Target, large ribosomal subunit protein uL13 from the Terrabacteria group: MKTYVAKPREITREWFVVDAAGKPIGRVATRVAAILRGKHKPIFTPNIDTGDHVIIVNAEKVVLTGNKAEEPIYRHSGYPGGLKTTTRGRILETQPAKLMERAVRGMLPHNKLGAQMIQKLKVYAGPDHPHAAQMPKPLEIEA

Starting binder, an 81-residue minibinder: GGEEEEEEERFAKAFIVILVNDLGGQAETLRELLRKLAALKRDPDASEEEIEDVVEDIRHNLKWIADDAEDLVEAIEFLQQ

This is the structural model for those sequences.
């Protein structure tokens, strides 16, 4: 038997929200990846997605080198919208969220399970997100 | 302005670093998946399901590589402006 299966209705998924502002990107990505994989749960099984949903906000303010003295990517939290005024800048309007998402994705399995896990991640450049109905729990990132 | 350009350039450079690092990890995983597939093909007890699962994993891995390559081109083109 190469796999065993936790019963699907025994898997309950919670929602967490992470504020990335001022946090090292690697620290955020590592913690978020663990939650997406379900490593924080006693029912963790390497071949089954037991993870939770994660919302990341303020991705534009994440610290890239892990040094607290380093400036965030963007100092003006409301200004990513300015990038969408150019034809070549369309990709940049979503780039802070993509950067954070890629950092997390690089820590997930590079297979179909990892593809499932990444779908539970929602990343936002600014401070707001549309998931209030899910009642997400705050998740603290140790700097 | 100069501050906005510096922020965008810093972002694009960081994105390139992250994309290159992700590609490296995916290339390592691809080698592992190919070795696993070869071993399953030699294993008389391997099921068609086991082989198809590895092929599907390779397919997802390659899609992530392609996604990173596309974003890498866009980030490099942005720096050329």
């Amino acid at each position: 038997m190469k796999t065993y299966v936790a019963k699907p209705r025994e898997i309950t998924r919670e929602w967490f929200v992470v504020d990335a502002a001022g946090k090292p990107i690697g620290r955020v990505a590592t913690r978020v990846a663990a939650i997406l994989r379900g490593k924080h749960k006693p029912i963790f099984t390497p071949n089954i997605d037991t993870g939770d949903h994660v919302i990341i906000v303020n991705a534009e303010k994440v610290v890239l080198t892990g040094n607290k003295a380093e400036e965030p990517i963007y100092r003006h939290s409301g200004y990513p919208g300015g990038l969408k005024t150019t034809t070549r800048g369309r990709i940049l309007e979503t780039q802070p969220a993509k950067l954070m998402e890629r950092a997390v994705r690089g820590m997930l399995p590079h297979n179909k399970l990892g593809a499932q896990m990444i779908q539970k991640l929602k990343v936002y450049a600014g401070p707001d997100h549309p998931h209030a109905a899910q009642m997400p729990k705050p998740l603290e990132i140790e700097a | 302005g100069g501050e906005e350009e510096e922020e965008e350039e810093r972002f694009a450079k960081a994105f390139i670093v992250i994309l290159v690092n992700d590609l490296g990890g995916q290339a390592e995983t691809l080698r592992e998946l190919l070795r696993k597939l070869a071993a399953l093909k030699r294993d008389p007890d391997a099921s068609e399901e086991e082989i198809e699962d590895v092929v599907e994993d390779i397919r997802h891995n390659l899609k992530w590589i392609a996604d990173d390559a596309e974003d890498l081109v866009e980030a490099i083109e942005f720096l050329q402006q």

Every structure here, and every gain, loss or tie in binding, is computed rather than measured.

## Round 1: I18V, Q26Y, H60T

The short version for I18V, Q26Y and H60T: much better predicted binding than the starting design.

On the binder's first helix, Q26 only rests against target H110, whereas Y26 also covers target G106 and hydrogen bonds to target R105. Tyrosine plausibly suits this spot by pairing a flat ring with a polar tip. V18 keeps isoleucine's contacts with target L99 and R102 and adds A103. On the second helix, T60 holds target N111 but lets go of K112. Binder D22 also loses its salt bridge to target R105.

No single change can take the credit, and all three carry forward in the new best design, the parent for what follows.

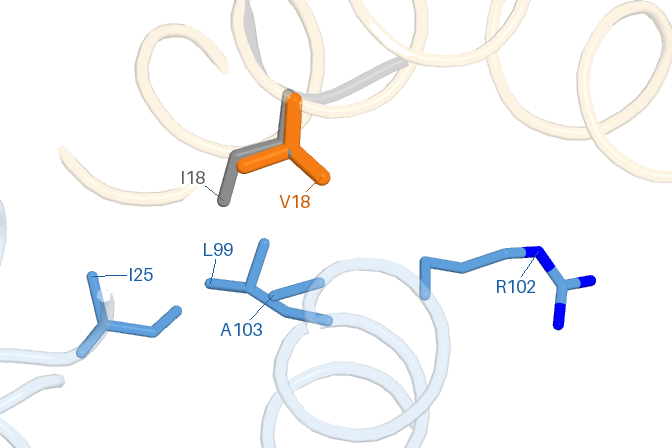
I18V near target L99, R102 and A103, with the old side chain gray, the new one orange and target residues blue. Each close-up shows one of several predicted models, with close polar atoms joined by dashes; the text goes by what most predictions agree on, which may be fewer bonds.

## Round 2: T29V, T60P

The T29V, T60P variant's predicted affinity sinks far below the parent's.

Valine has roughly threonine's shape but no hydroxyl, so binder position 29 still touches target H110 while losing the hydrogen bond. P60 reaches target N111 and K112, but proline tends to distort a helix. The pose shifts and binder W64 comes off target H110. Either change could be responsible, and neither is kept.

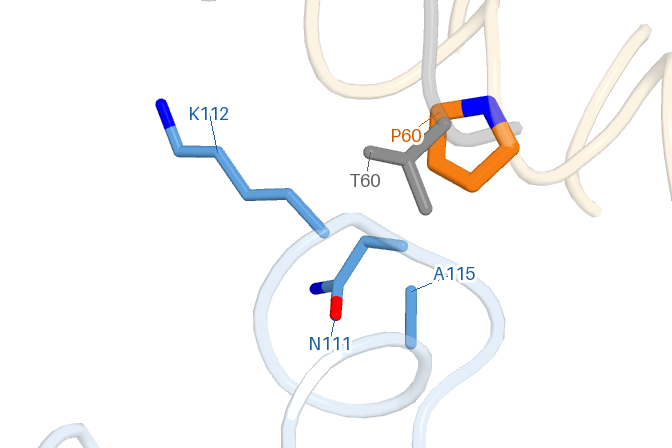
T60P beside target N111, K112 and A115.

## Round 3: F11S, Y26S, D57Q

F11S, Y26S and D57Q on the target: a large predicted impairment.

The variant has no reliable pose, so only the parent's contacts offer clues. There, binder F11 sits against the target's hydrophobic I73, P96 and L99, Y26 engages target R105, G106 and H110, and D57 hydrogen bonds to the backbone of target K112. Trading both rings for serines probably removes too much packing surface.

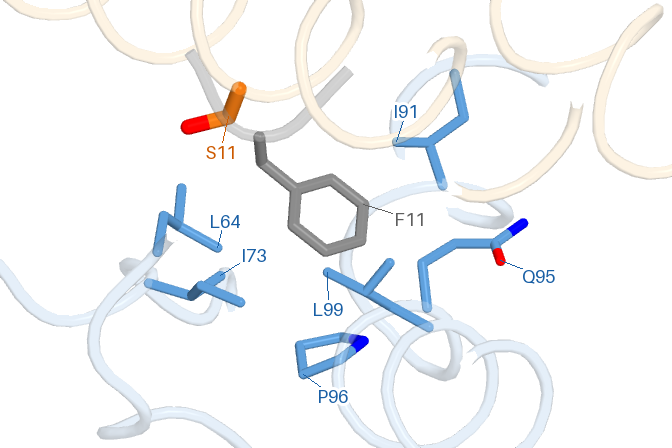
F11S, with the variant laid onto the parent's pose, near target I73, P96 and L99.

## Round 4: L19M, D71Y

Modelled binding after L19M and D71Y is far worse than the parent's.

Binder M19 touches target R102 just as leucine does. On the second helix, D71 forms salt bridges with target K98 and R102, while the neutral Y71 merely leans on K98. Losing an acid beside these basic residues is the likelier cause. Binder D22 and E-type contacts aside, the second helix also gives up hydrogen bonds from D57 and W64, and new salt bridges from binder D22 and D67 do not compensate.

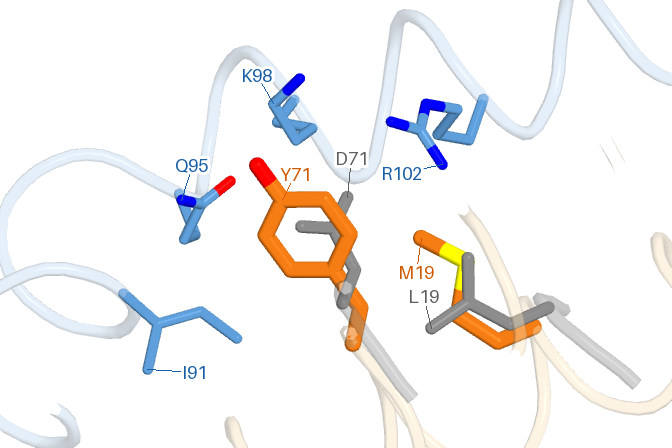
D71Y and L19M, with target K98 and R102.

## Round 5: F11N, E74W

The F11N, E74W variant is predicted to engage the target far less strongly than the parent does.

The small, polar N11 abandons the hydrophobic patch of target I73, P96 and L99, and touches target Y74 instead. Binder E74 only grazes target I91, and W74 makes similarly faint contact with target R88, L92 and Q95. The pose moves. As in round 3, losing F11 is a suspect, though it is not changed alone.

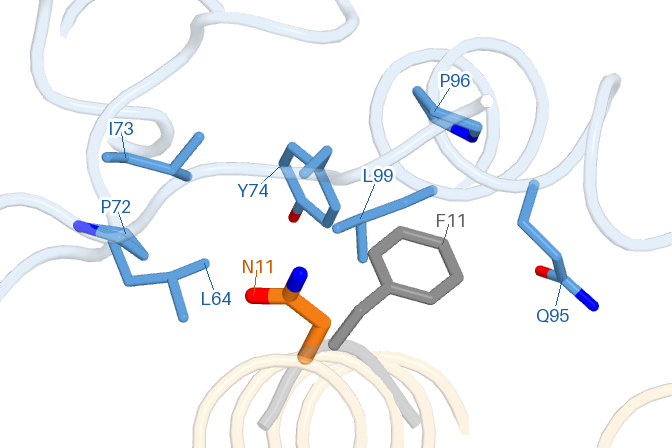
F11N among target I73, Y74, P96 and L99.

## Round 6: E4Y

The short version for E4Y: essentially no predicted change.

Near the start of the binder's first helix, neither glutamate nor tyrosine makes lasting contact with the target. An aromatic ring presumably adds little without a surface to settle on. The parent keeps E4.

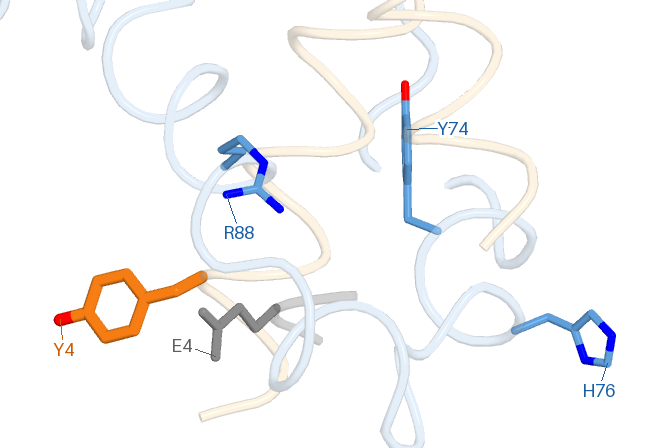
E4Y, with target Y74, H76 and R88.

## Round 7: A14W, E74W, F78D

The A14W, E74W, F78D variant's computed affinity falls well below the parent's.

Binder W14 finds only target L64, which alanine already touches. W74 does now settle against target T87, R88 and I91, but D78 loses the contact that F78 has with target R88. The pose shifts, and binder Y26 loses its hydrogen bond to target R105. The added bulk may be pushing the binder out of position, or the missing ring at 78 may be the problem.

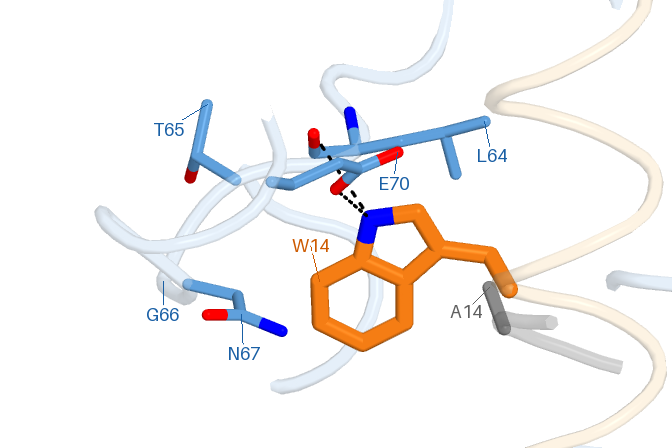
A14W near target L64, T65 and G66.

## Round 8: T29Q, F78S

T29Q and F78S on the target: a marked impairment in predicted binding.

Binder Q29 preserves both the packing and the hydrogen bond with target H110. S78, however, gives up phenylalanine's contact with target R88 and only brushes I91. That points toward a need for a large nonpolar side chain near the end of the second helix, consistent with round 7, although Q29 could carry a cost of its own.

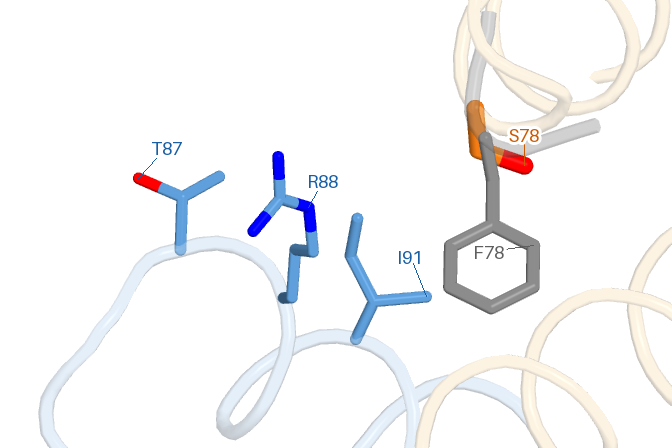
F78S beside target T87, R88 and I91.

## Round 9: D22E

Predicted binding after D22E is much worse than the parent's.

Locally, the change looks attractive. Binder D22 hardly reaches target R102 and G106, while the longer E22 contacts both, forms a salt bridge with R105 and hydrogen bonds to the G106 backbone. But the pose shifts, separating binder V18 from target A103, L19 from target R102 and W64 from target H110. The new polar contacts seem to cost more in surrounding packing than they return.

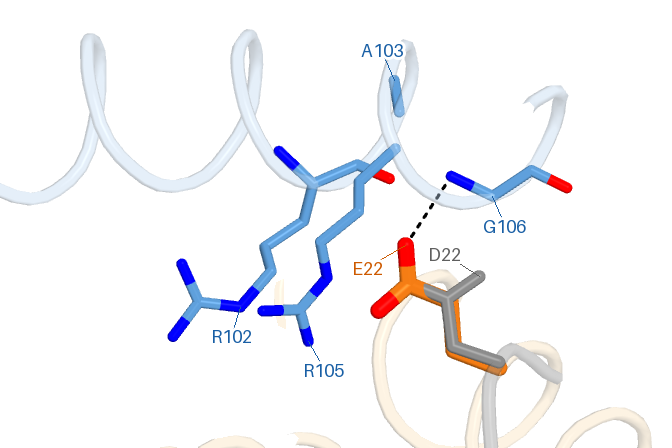
D22E with target R102, R105 and G106.

## Round 10: D67E

The D67E variant is expected to engage the target more strongly than the parent does.

On the binder's second helix, both acids form a salt bridge with target R105, so the contacts alone don't explain the gain. Glutamate may reach the arginine more comfortably, and it generally favors helices more than aspartate does. The same substitution thus has opposite effects at positions 22 and 67. E67 joins the parent.

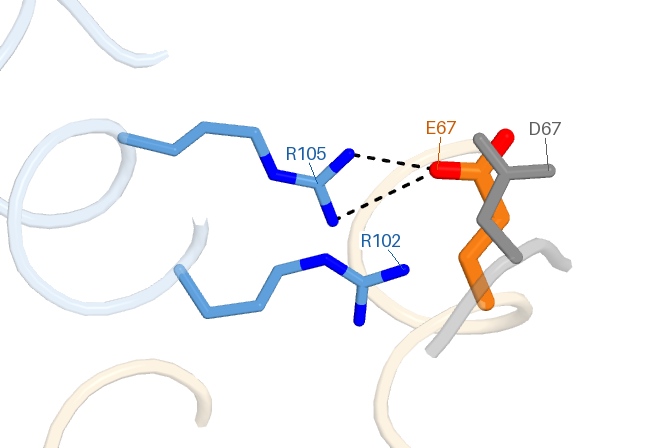
D67E near target R102 and R105.

## Round 11: E56Y, W64Q

The short version for E56Y and W64Q: far worse predicted binding.

Binder position 56 only skims target K112 with either residue. W64, by contrast, spreads across target R105, H110, G114 and A115, and Q64 retains just a hydrogen bond to R105. The pose changes, with binder F11 leaving target E60, L64 and P96 for I73. The broad tryptophan ring probably helps seat the whole binder.

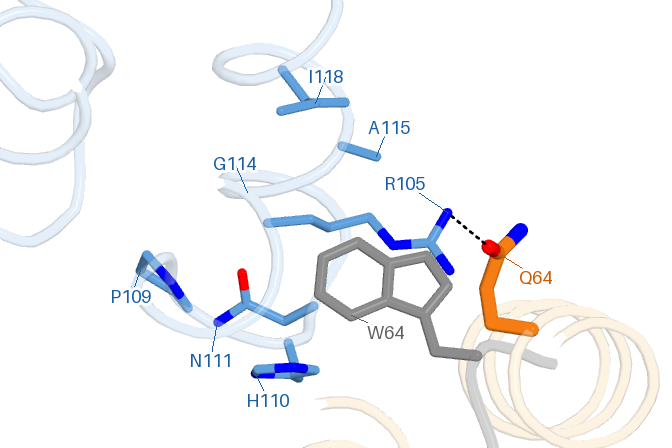
W64Q among target R105, H110, G114 and A115.

## Round 12: E8A, T29S

The E8A, T29S variant's predicted affinity rises above the parent's.

Binder E8 makes only glancing contact with target Q95, whereas A8 tucks against target L92, a natural partner for a small nonpolar group. S29 keeps threonine's packing and hydrogen bond with target H110. Contact with target Q95 also passes from binder F15 to F11. The alanine offers the more visible explanation, but the two changes are not separated. Both carry forward.

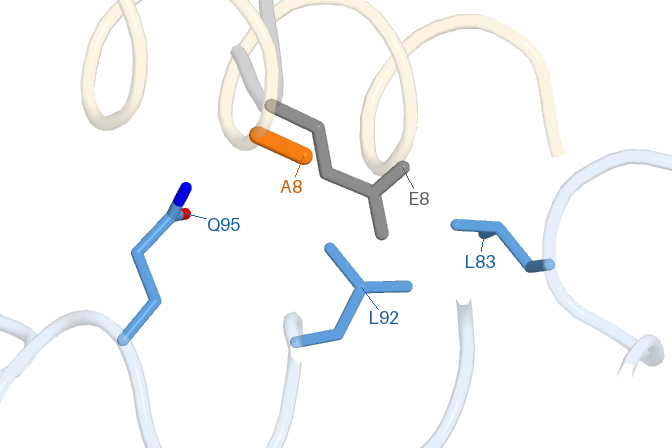
E8A near target L83, L92 and Q95.

## Round 13: A8E, Y26Q, S29T

A8E, Y26Q and S29T on the target: a substantial predicted impairment.

Binder E8 still touches target L92, but Q26 loses target R105 and G106, and T29 makes no hydrogen bond to target H110 here. The pose shifts, and binder F11 and F15 shed contacts. This variant is simply the round 10 design plus Y26Q. Since it trails the parent by more than that design does, the tyrosine appears to matter in its own right.

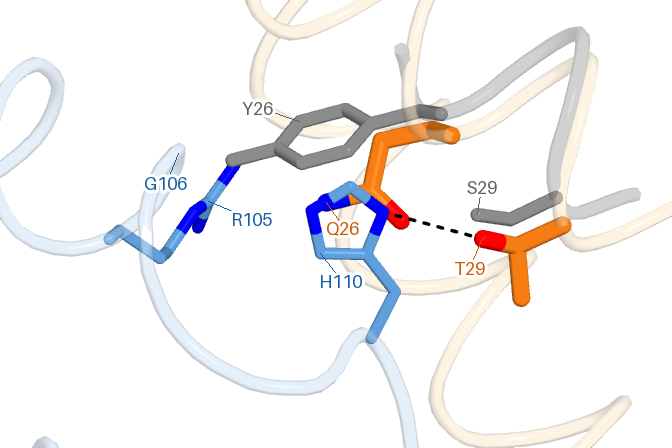
Y26Q and S29T with target R105, G106 and H110.

## Round 14: A8K, V18I, Y26R

Computed binding after A8K, V18I and Y26R is far below the parent's.

Binder K8 and I18 touch the same target residues as their predecessors. R26 stays on target H110, but replaces the hydrogen bond to target R105 with a positive charge beside it, making repulsion a plausible cause. Binder G25 and W64 also lose their hold on target H110, and binder E74 loses a salt bridge with target R90.

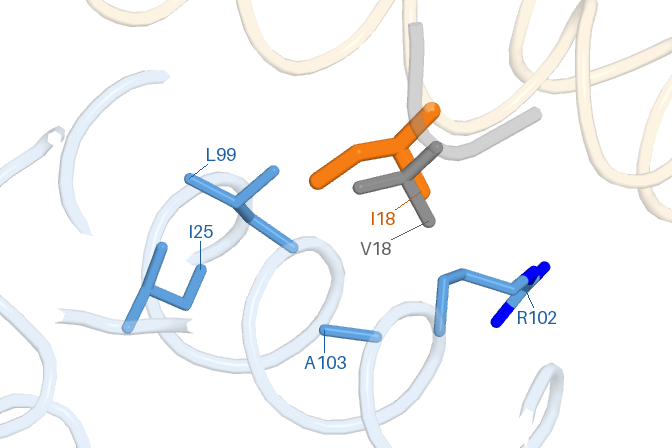
V18I beside target L99, R102 and A103.

## Round 15: D57W, T60Y

The D57W, T60Y variant is predicted to engage the target much less strongly than the parent does.

In the parent, binder D57 and T60 both nestle against target N111 and K112. W57 extends to target A115 but forfeits the hydrogen bond to the K112 backbone, and Y60 finds no stable contact. The pose shifts and the first helix loses contacts too. This target loop seems better served by compact polar residues than by a pair of large rings.

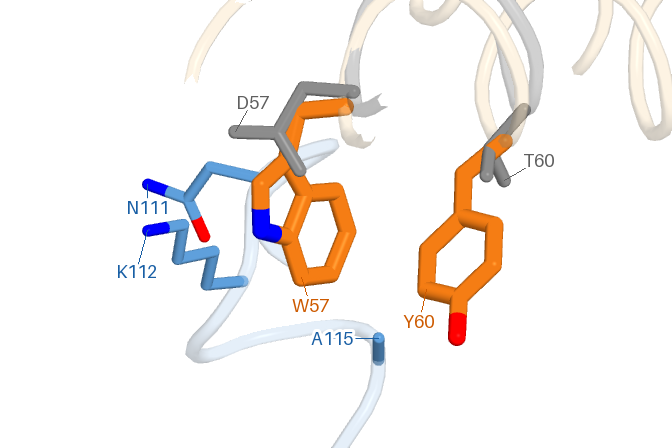
D57W and T60Y, with the parent laid onto the new pose, near target N111, K112 and A115.

## Round 16: Y26F, E67I

The short version for Y26F and E67I: much weaker predicted binding.

Both changes remove a polar link to target R105. Binder F26 lies against target R105 and H110 but lacks tyrosine's hydroxyl, while I67 cannot form a salt bridge and only grazes target R102. Backbone-mediated hydrogen bonds involving binder N61 and W64 disappear as well. The arginine apparently needs polar partners, though the blame can't be divided between the changes.

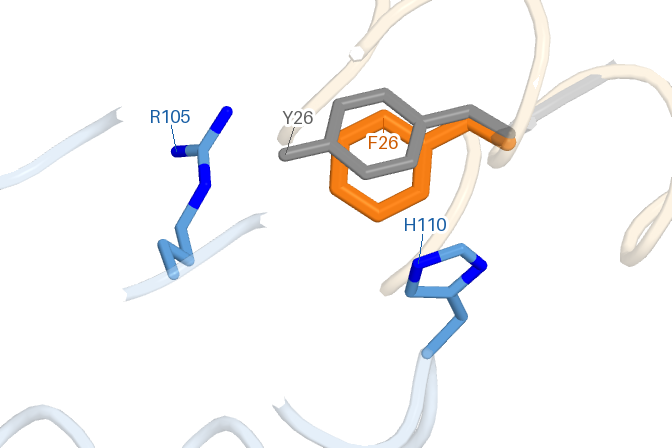
Y26F, with the parent laid onto the new pose, beside target R105 and H110.

## Round 17: A12Q, S29T, D57Q

The A12Q, S29T, D57Q variant's modelled affinity drops far beneath the parent's.

Binder Q12 gains a hydrogen bond to target Q95, but T29 lacks serine's bond to target H110, and Q57 loses target K112 altogether. Binder D53's salt bridge to K112 also goes, along with hydrogen bonds from binder G25 and Y26. Threonine works at 29 in earlier parents, so D57Q is the stronger suspect, perhaps because a short acid fits best beside this lysine.

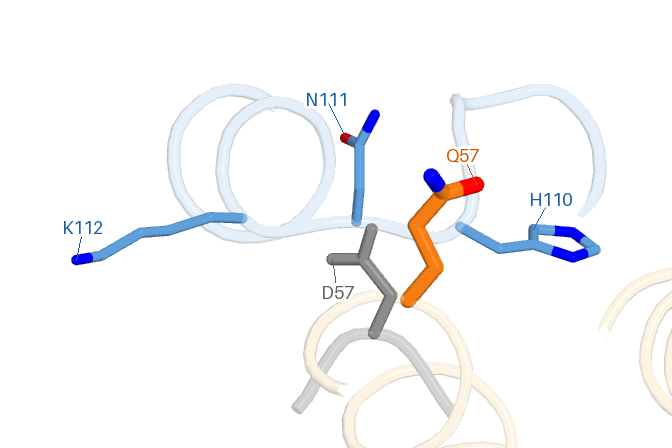
D57Q near target H110, N111 and K112.

## Round 18: E6D, R10F, D22N

E6D, R10F and D22N on the target: a predicted wash.

Binder position 6 goes from a faint touch on target Y74 to nothing lasting, and F10 rests on target L64 as arginine does. N22 adds a hydrogen bond to the backbone of target R102, but the pose shifts, Y26 leaves target G106 and W64 loses its backbone hydrogen bond with target R105. Gains and losses may cancel. The parent stays.

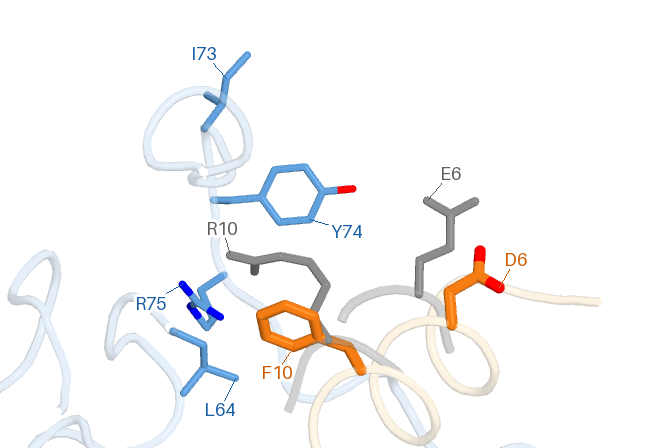
R10F and E6D, with target L64, Y74 and R75.

## Round 19: G2N, E4W, T60D

Predicted binding after G2N, E4W and T60D is worse than the parent's.

Binder position 2 remains out of contact. W4 finds target Y79 and P80, and D60 trades threonine's packing on target N111 and K112 for a salt bridge with K112. Yet the pose moves, costing binder G25 its hydrogen bond to target H110 and Y26 its contact with target G106. As in round 9, new contacts seem not to repay disturbing the existing fit.

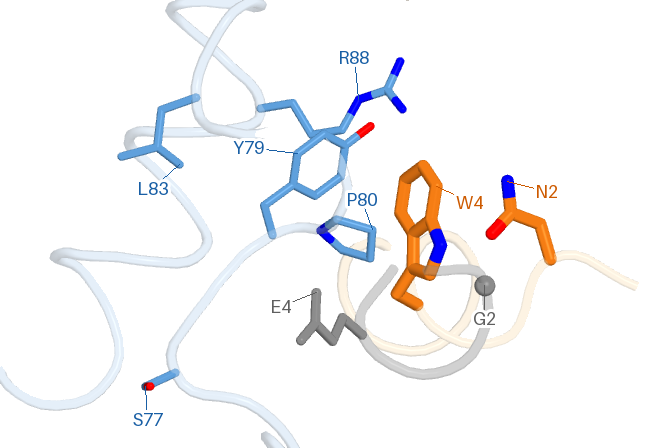
E4W and G2N, with target Y79 and P80.

## What the predictions favor

The best design overall comes from round 12 and carries E8A, I18V, Q26Y, T29S, H60T and D67E. It has a confidently modelled interface and is predicted to bind far better than the start.

Final sequence: GGEEEEEAERFAKAFIVVLVNDLGGYAESLRELLRKLAALKRDPDASEEEIEDVVEDIRTNLKWIAEDAEDLVEAIEFLQQ

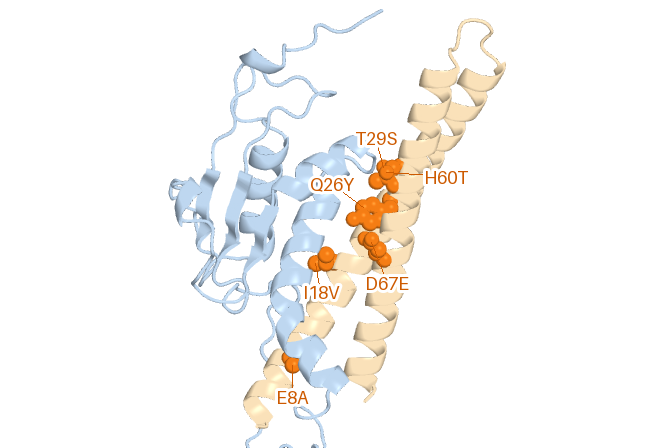
The final complex, with the target pale blue, the binder pale orange and side chains that differ from the start as orange spheres.

Against the target's hydrophobic patch around L64, L92, P96 and L99, the predictions favor nonpolar binder residues: rings at F11 and F15, with smaller A8, A14 and V18 around them. F78 extends this packing to target R88, I91 and L92.

Around target R105 and H110, they favor binder W64 for its breadth, Y26 for its ring and hydroxyl, and a small hydrogen-bonding residue such as S29. The target's basic residues call for acids: binder E67, D68 and D71 facing target K98, R102 and R105, and D53 and D57 facing target K112, with a compact T60 alongside. Many of these preferences come from combined changes, and F15, D53 and D68 are never varied.

The models argue against shrinking the aromatic anchors, neutralizing those acids, putting a positive charge near target R105, or placing proline or a bulky ring at binder position 60. Even an extra salt bridge, as with E22, can lower predicted binding when the surrounding packing comes apart.